Student: What is the target, and where does the binder sit on it?

Tutor: It is a CBS domain-containing protein from Pseudonocardia, possibly just one domain of it. The binder, a 63-residue minibinder, sits on a site made mostly of loops. Every structure and binding effect discussed here is predicted by computation, not measured.

Student: Here is the target sequence: MRVQDVMRRAGTVEAGMPIPTASAVLAARGDEVAPVADSSGRLVGVVTRGDLAGPVLPNGWQLELDPEAVVAAVMTHRPVVVRPGDDLGAVVSLMRTRALPAVAVGDGARVVGVLLLADAARAVDPVGR

And here is the starting binder: SPLDLAIRAAAEEDQEEAMKYLEEFMEEIKGDPEKSETAEAAAGYLRKEKFGFVEIVLKQVFQ

Co-folded model of the target and the binder:
Amino acid sequence: MRVQDVMRRAGTVEAGMPIPTASAVLAARGDEVAPVADSSGRLVGVVTRGDLAGPVLPNGWQLELDPEAVVAAVMTHRPVVVRPGDDLGAVVSLMRTRALPAVAVGDGARVVGVLLLADAARAVDPVGR
Amino acid sequence: SPLDLAIRAAAEEDQEEAMKYLEEFMEEIKGDPEKSETAEAAAGYLRKEKFGFVEIVLKQVFQ
């Protein structure tokens, strides 16, 4: 099984995009996660819809975001990039070892999707499937 | 202060340096369980390379 068999195709958002705008874009696309590009089009992060709400403290307190905050303030920085043809089991092992909830999927210089650990782990665990 | 250095290192996306200073800060506050729990949450975000969340937590709770 390969990354491309489980990955989600997702369009990018910009790192400088206001968070309410990014939330609306993800909702309109039906995307739970998006790769984040800088103004030059380079991959700089990955963001989920949950990230756009900001951090929650252990006591359940939802910290408020700066009203001017942009995607860069809530994204996972320095995203790991894997290829569509990579072995899914190997990528799941990497994601678990590094505690990565998502990785970007690239085909050469182009981002083509996102792989979620929840999807990938479910696919490689045939008993719990 | 270790807190200020941790915030600066997180803003520079330097995970190793940010973790070093965050651990020093956690030693300073180890007598306060509530502060320690919150700082550990920031350490968790730092391990996930969510540098913006680290800054948000440290600035809003401890500054």

How do they meet?

Tutor: The binder mainly uses its third and fourth helices and the loop between them. The helices cover a largely nonpolar stretch of the target, including Pro55, Leu57, Pro58 and Leu63, while the loop runs alongside the target's His77 and Arg78. Each design edits the best binder so far, which we call the parent.

Student: Take the Phe51Tyr design. Does predicted binding drop?

Tutor: No, it holds steady. The binder's Phe51, on the fourth helix, rests against the target's His77 and Arg78. Tyrosine keeps only the His77 contact, which suggests an aromatic ring there is enough. The parent is unchanged.

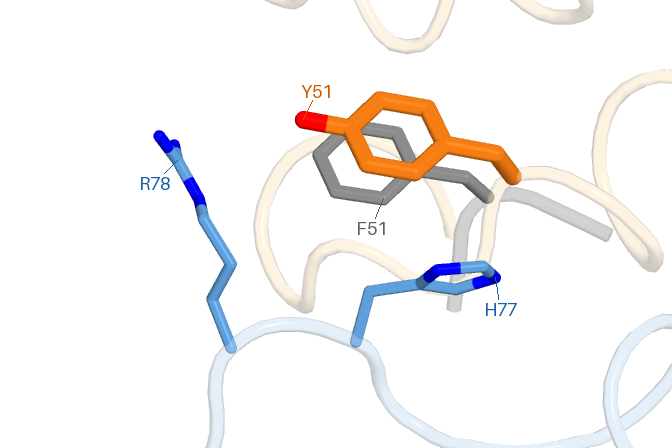
Phe51Tyr near the target's His77 and Arg78, with the old side chain gray, the new one orange and target residues blue. These views use one predicted model apiece and draw its polar contacts as dashes; the description keeps to bonds found in a majority of the models.

Student: Is Lys48Gln expected to enhance or reduce affinity?

Tutor: It is expected to enhance it, and this design becomes the parent. Both side chains, on the third helix, only graze the target's Thr76 and Ala99, so the contacts don't explain the gain. Removing a positive charge near an arginine-bearing part of the target might help.

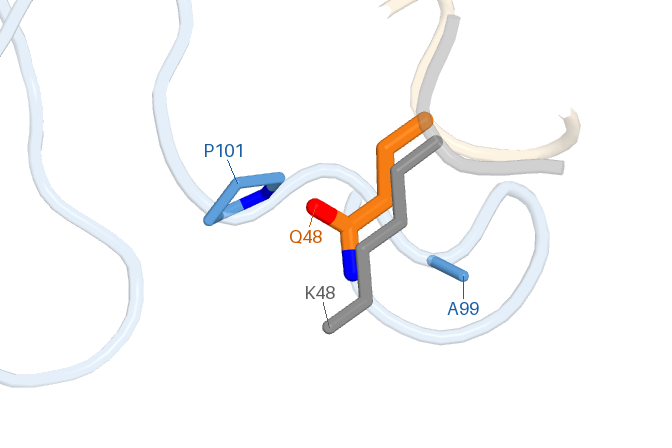
Lys48Gln beside the target's Ala99 and Pro101.

Student: Would Glu49Asn leave the binder binding any differently from the parent?

Tutor: Yes, far more strongly, by prediction. In the binder's loop, Glu49 has a backbone-to-backbone hydrogen bond with the target's His77 and a salt bridge with Arg78. Asparagine gives up the salt bridge but keeps the backbone bond, lies against His77 and adds a hydrogen bond to its backbone. A close fit to His77 seems worth more than the charge pair. Asn49 is carried forward.

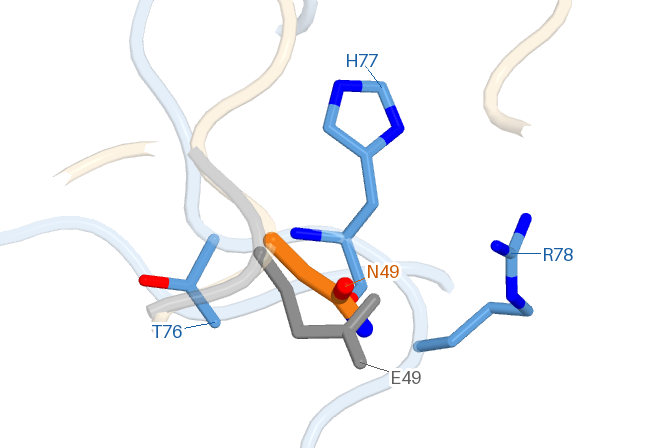
Glu49Asn with the target's Thr76, His77 and Arg78.

Student: Were the binder to carry Glu55Met, how would it fare?

Tutor: Likely on par with the parent, which stays. Neither side chain at this fourth-helix position makes a lasting contact with the target, so the added nonpolar surface has no partner.

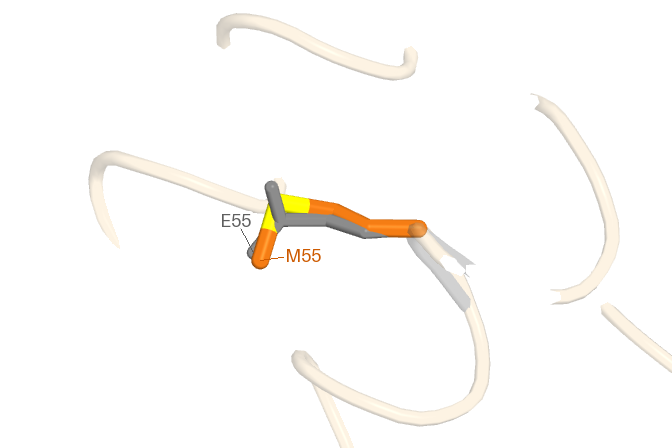
Glu55Met, with no target residue near enough to be drawn.

Student: What is the predicted effect of Thr38Ile on binding?

Tutor: Neutral. From the third helix, threonine and isoleucine both touch the target's Leu57. Isoleucine is more hydrophobic but reaches nothing new, and Thr38 remains.

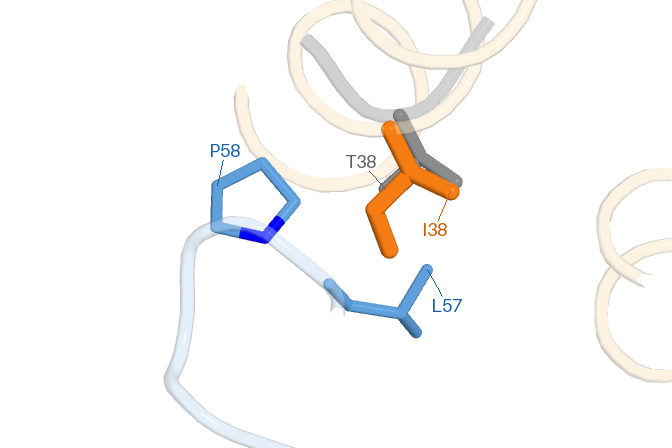
Thr38Ile near the target's Leu57 and Pro58.

Student: Does Ala41Leu weaken or strengthen modelled binding?

Tutor: Neither; it is steady. Ala41, on the third helix, meets the target's Pro58, and leucine reaches Leu57 too. But the binder's Val57 loses its own contact with that target leucine, so one contact may simply replace another. The parent stands.

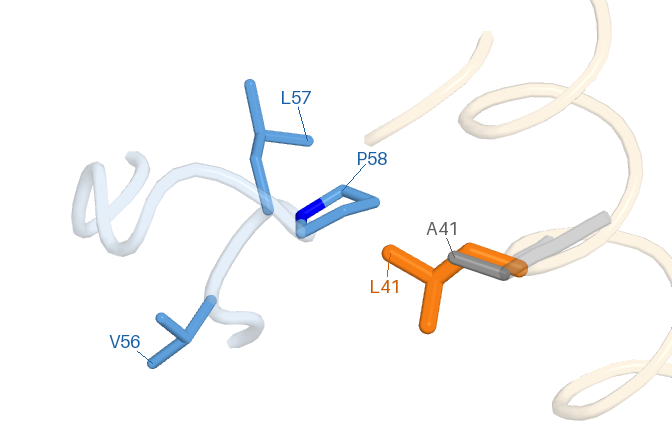
Ala41Leu with the target's Val56, Leu57 and Pro58.

Student: Consider Phe53Thr/Val61Ala. Does predicted binding fall?

Tutor: No, it stays level. Both edits shrink fourth-helix residues. Phe53 covers the target's Asp51, Gly54, Pro55 and Val74; threonine keeps only Pro55 and gains a backbone-to-backbone hydrogen bond with Ala73. Ala61 no longer reaches the target's Leu57, while the binder's Gln60 picks up Leu63. Gains may offset losses, and the large ring appears dispensable. Neither edit is kept.

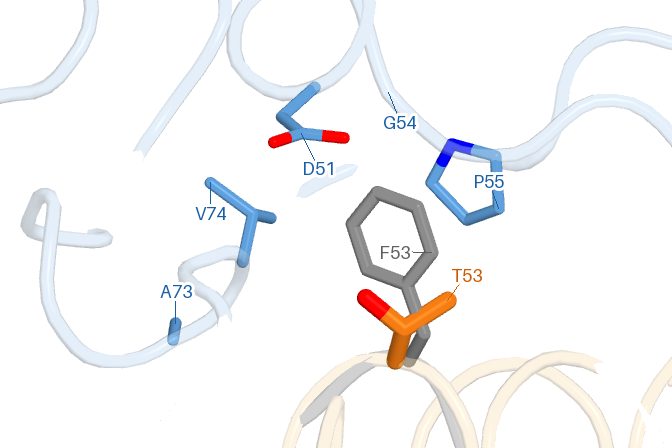
Phe53Thr among the target's Asp51, Gly54, Pro55, Ala73 and Val74.

Student: Should we expect Asn49Gly to raise or lower affinity?

Tutor: Expect it to lower affinity. Glycine retains the backbone pairing with the target's His77, but asparagine's additional hydrogen bond and its snug contact with that residue disappear. The backbone alone seems insufficient, and glycine may also loosen the loop. Asn49 stays.

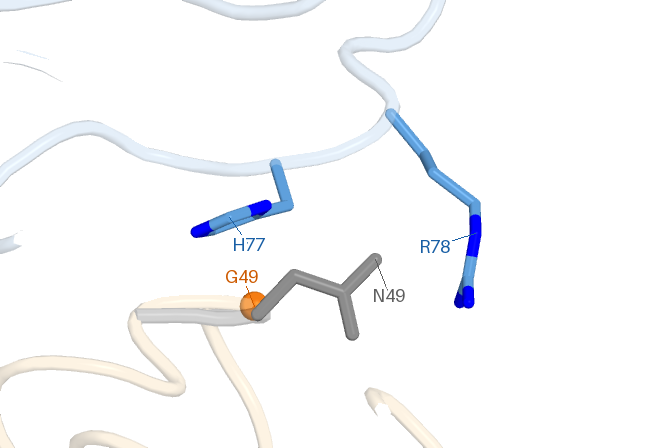
Asn49Gly beside the target's His77 and Arg78.

Student: Would Asn49Lys bind any differently from the parent?

Tutor: No, essentially no differently in the predictions. Lysine keeps the backbone pairing and leans on the target's His77, though it lacks the additional hydrogen bond and brings positive charge near Arg78 and Arg98. Asparagine and lysine both lie against His77, whereas glutamate and glycine do not, so that contact may be what counts. The parent keeps Asn49.

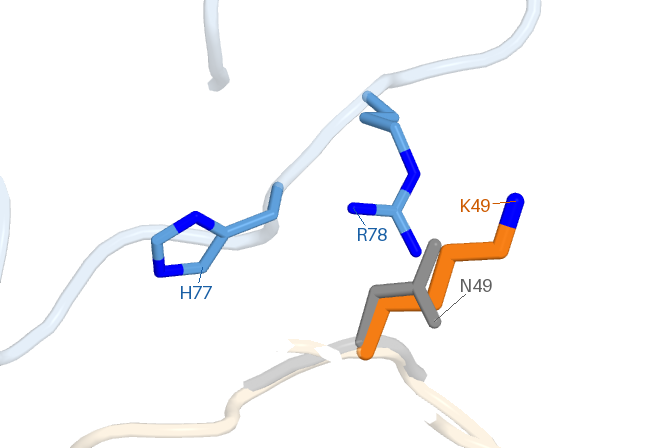
Asn49Lys next to the target's His77 and Arg78.

Student: How would a binder with Ile56Val fare against the target?

Tutor: Likely as well as the parent. On the fourth helix, both side chains contact the target's Pro55 and Leu63, so isoleucine's extra carbon seems to add little. Ile56 remains.

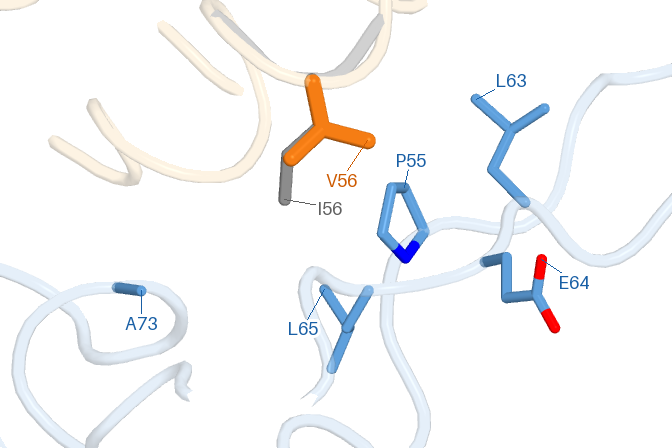
Ile56Val near the target's Pro55, Leu63 and Leu65.

Student: What is the computed effect of Ala41Leu/Phe53Leu on binding?

Tutor: Positive, making this the new parent. Leu41 trades the target's Pro58 for Leu57, which the binder's Val57 releases. Leu53 keeps Asp51, Pro55 and Val74 but leaves Gly54. Elsewhere, the binder's Gln48 gains a hydrogen bond from its backbone to the target's Thr76, and its Lys50 settles against Asp51.

Student: Can either edit take the credit?

Tutor: Ala41Leu alone is neutral on the same parent, which points to Leu53, by itself or in partnership with Leu41. Perhaps the smaller side chain lets the neighboring loop sit closer.

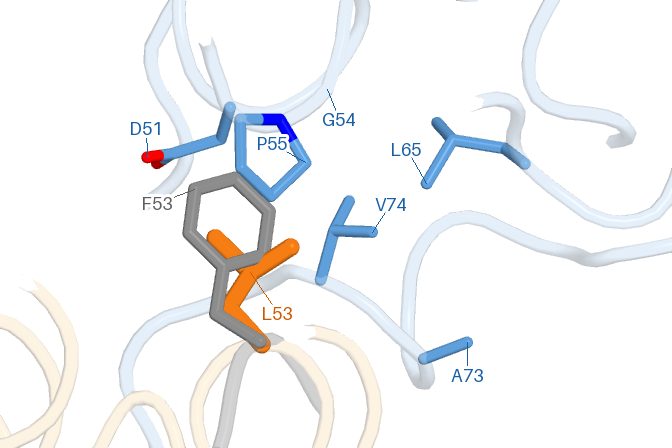
Phe53Leu with the target's Asp51, Gly54, Pro55 and Val74.

Student: Is Leu41Arg/Gln60His predicted to weaken or strengthen binding?

Tutor: To weaken it. Arg41 leaves the target's Leu57 for Pro58 and hydrogen-bonds to the backbone of Val56, as the binder's Tyr45 now does too. His60, on the fourth helix, loses glutamine's hydrogen bond to the target's Glu64 backbone and only brushes Leu63. The binder's Leu53 also slips off Asp51. The new bonds apparently don't cover the losses, though either edit could be responsible. Both are dropped.

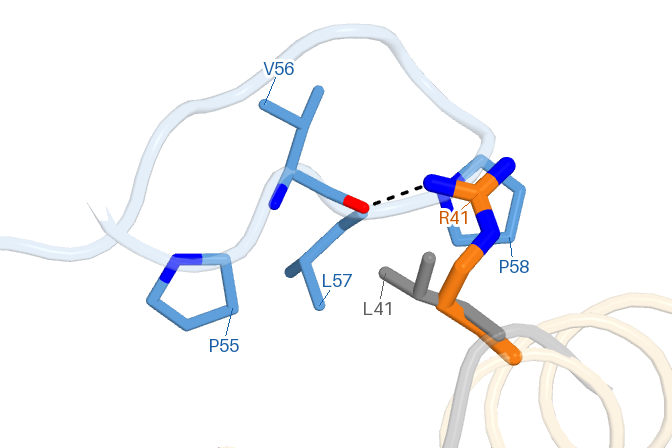
Leu41Arg near the target's Val56, Leu57 and Pro58.

Student: With Arg47Phe/Phe51Asn, does modelled binding drop?

Tutor: Yes, it drops sharply. Arg47, on the third helix, only skims the target's Arg98, Ala99 and Leu100, and phenylalanine makes firmer contact with Ala99. But Asn51 has no steady contact where the ring met His77. The binder's Glu13 and Gln48 lose their backbone hydrogen bonds to Arg78 and Thr76, and its Asn49 no longer lies against His77. Losing the ring may unsettle that whole patch, but the edits aren't separated. The parent stays.

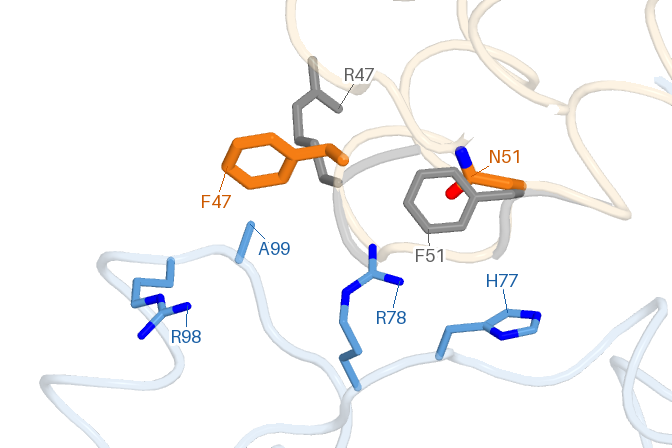
Arg47Phe/Phe51Asn with the target's His77, Arg78, Arg98 and Ala99.

Student: On the present parent, is Ile56Val expected to enhance or reduce affinity?

Tutor: It is expected to do neither. Here isoleucine touches only the target's Pro55, while valine also meets Leu63 and Leu65. Touching more residues brings no evident gain, and Ile56 is retained.

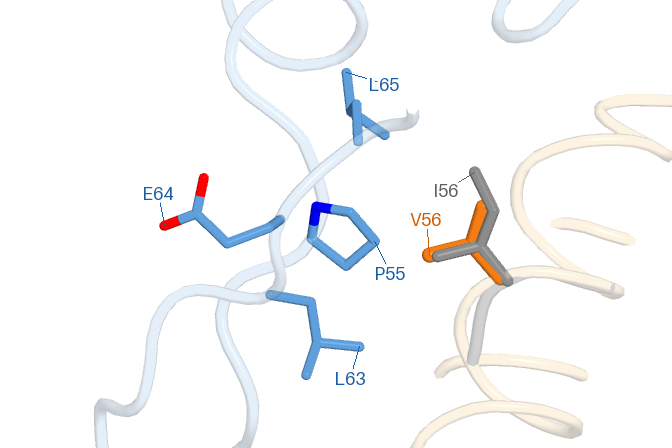
Ile56Val among the target's Pro55, Leu63, Glu64 and Leu65.

Student: Would Val57Met change how the binder binds?

Tutor: Yes, it is predicted to bind more weakly. At this fourth-helix position, methionine keeps valine's contact with the target's Pro55 and adds Leu63. However, the binder's Leu41 loses Leu57 and its Ile56 loses Pro55. The longer side chain seems to displace its neighbors, so Val57 stays.

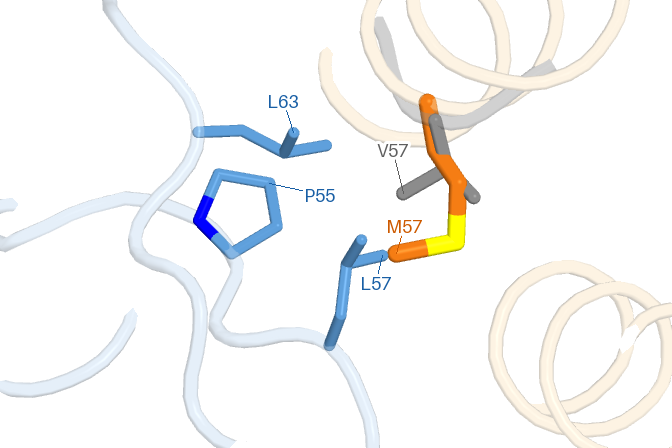
Val57Met with the target's Pro55, Leu57 and Leu63.

Student: If the binder carried Glu37Lys, how would it compare with the parent?

Tutor: Likely about the same. Both third-helix side chains lie against the target's Pro58, presumably through their hydrocarbon stems, so the sign of the charge seems unimportant. Glu37 is kept.

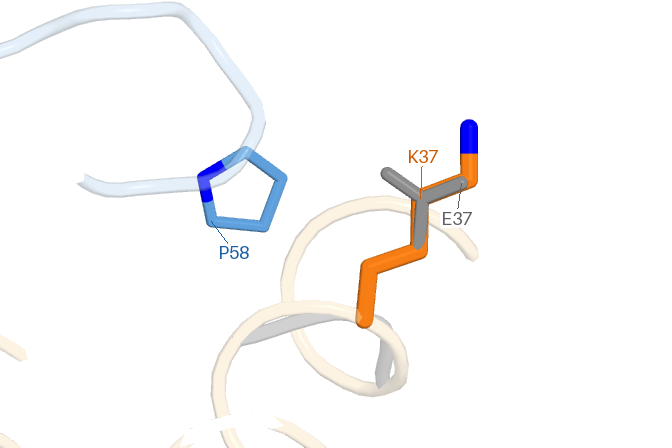
Glu37Lys beside the target's Pro58.

Student: What is the predicted effect of Leu41Met/Val57Tyr?

Tutor: Strongly negative. Met41 shifts from the target's Leu57 to Pro58, and Tyr57 leaves Pro55 for Leu57. The binder's Ile56 also loses Pro55, and its Leu53 loses Asp51. Crowding at binder position 57 would fit the Val57Met result, though Met41 may contribute. Neither edit is carried forward.

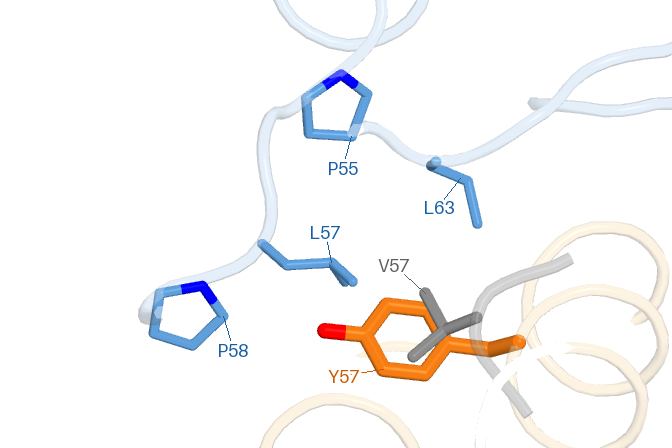
Val57Tyr near the target's Pro55, Leu57, Pro58 and Leu63.

Student: Does Glu13Asp weaken or strengthen computed binding?

Tutor: Neither. The binder's Glu13, in a loop, touches the target's His77, forms a salt bridge with Arg78 and hydrogen-bonds to that arginine through its own backbone. The shorter aspartate keeps only the backbone bond, so this salt bridge also appears to be worth little. The parent is unchanged.

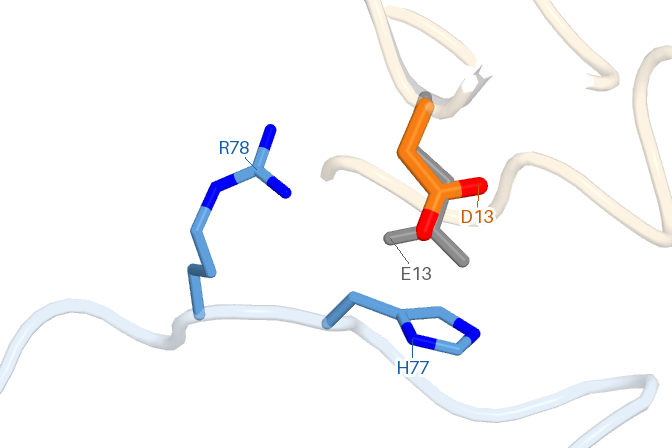
Glu13Asp with the target's His77 and Arg78.

Student: Judge Glu37Phe/Leu53Trp. Does predicted binding drop?

Tutor: Yes, by a lot. Phe37 meets the target's Pro58 as glutamate does. Trp53 keeps leucine's partners, adds Gly54, Leu63 and Leu65, and hydrogen-bonds to the Asp51 backbone. Yet the binder's Leu41 loses Leu57, and its Ile56 and Val57 both lose Pro55. The bulky ring may prop the helices away from the target, although Phe37 cannot be ruled out. Both edits are discarded.

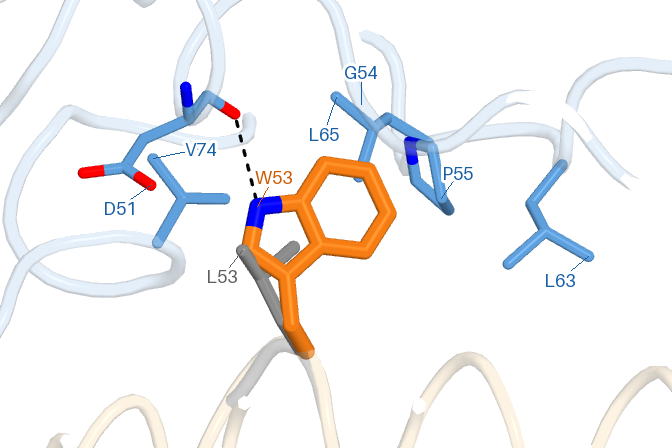
Leu53Trp among the target's Asp51, Pro55, Leu63, Leu65 and Val74.

Student: Which design is best overall?

Tutor: The one carrying Ala41Leu/Lys48Gln/Glu49Asn/Phe53Leu. It is predicted to bind far better than the starting binder, and its interface is modelled with confidence.

Its sequence is: SPLDLAIRAAAEEDQEEAMKYLEEFMEEIKGDPEKSETAELAAGYLRQNKFGLVEIVLKQVFQ

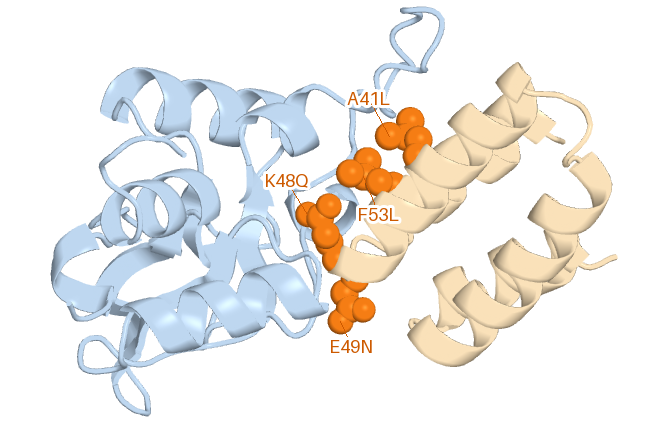
The whole final complex, with the target pale blue, the binder pale orange and the side chains that differ from the start as orange spheres.

Student: So what does this target want from a binder?

Tutor: The predictions favor a close fit at two patches. At the target's His77, they favor backbone pairing from binder position 49 and a side chain that lies against the histidine, such as asparagine or lysine. An aromatic ring at binder position 51 appears useful, and glutamine is preferred to lysine at 48. Salt bridges to the target's Arg78 seem expendable.

Around the target's Pro55 and Leu57, they favor modest nonpolar side chains on the binder: leucines together at 41 and 53, isoleucine or valine at 56, and valine at 57. The best design also keeps Tyr45 against the target's Pro55, Lys50 paired with its Asp51 and Gln60 bonded to its Glu64 backbone.

The predictions argue against glutamate or glycine at binder position 49 and a longer side chain at 57. Less certainly, since these come from paired edits, they argue against tryptophan at 53, losing the ring at 51, and arginine at 41 with histidine at 60. Above all, they discourage added bulk that gains contacts for one residue while costing its neighbors theirs.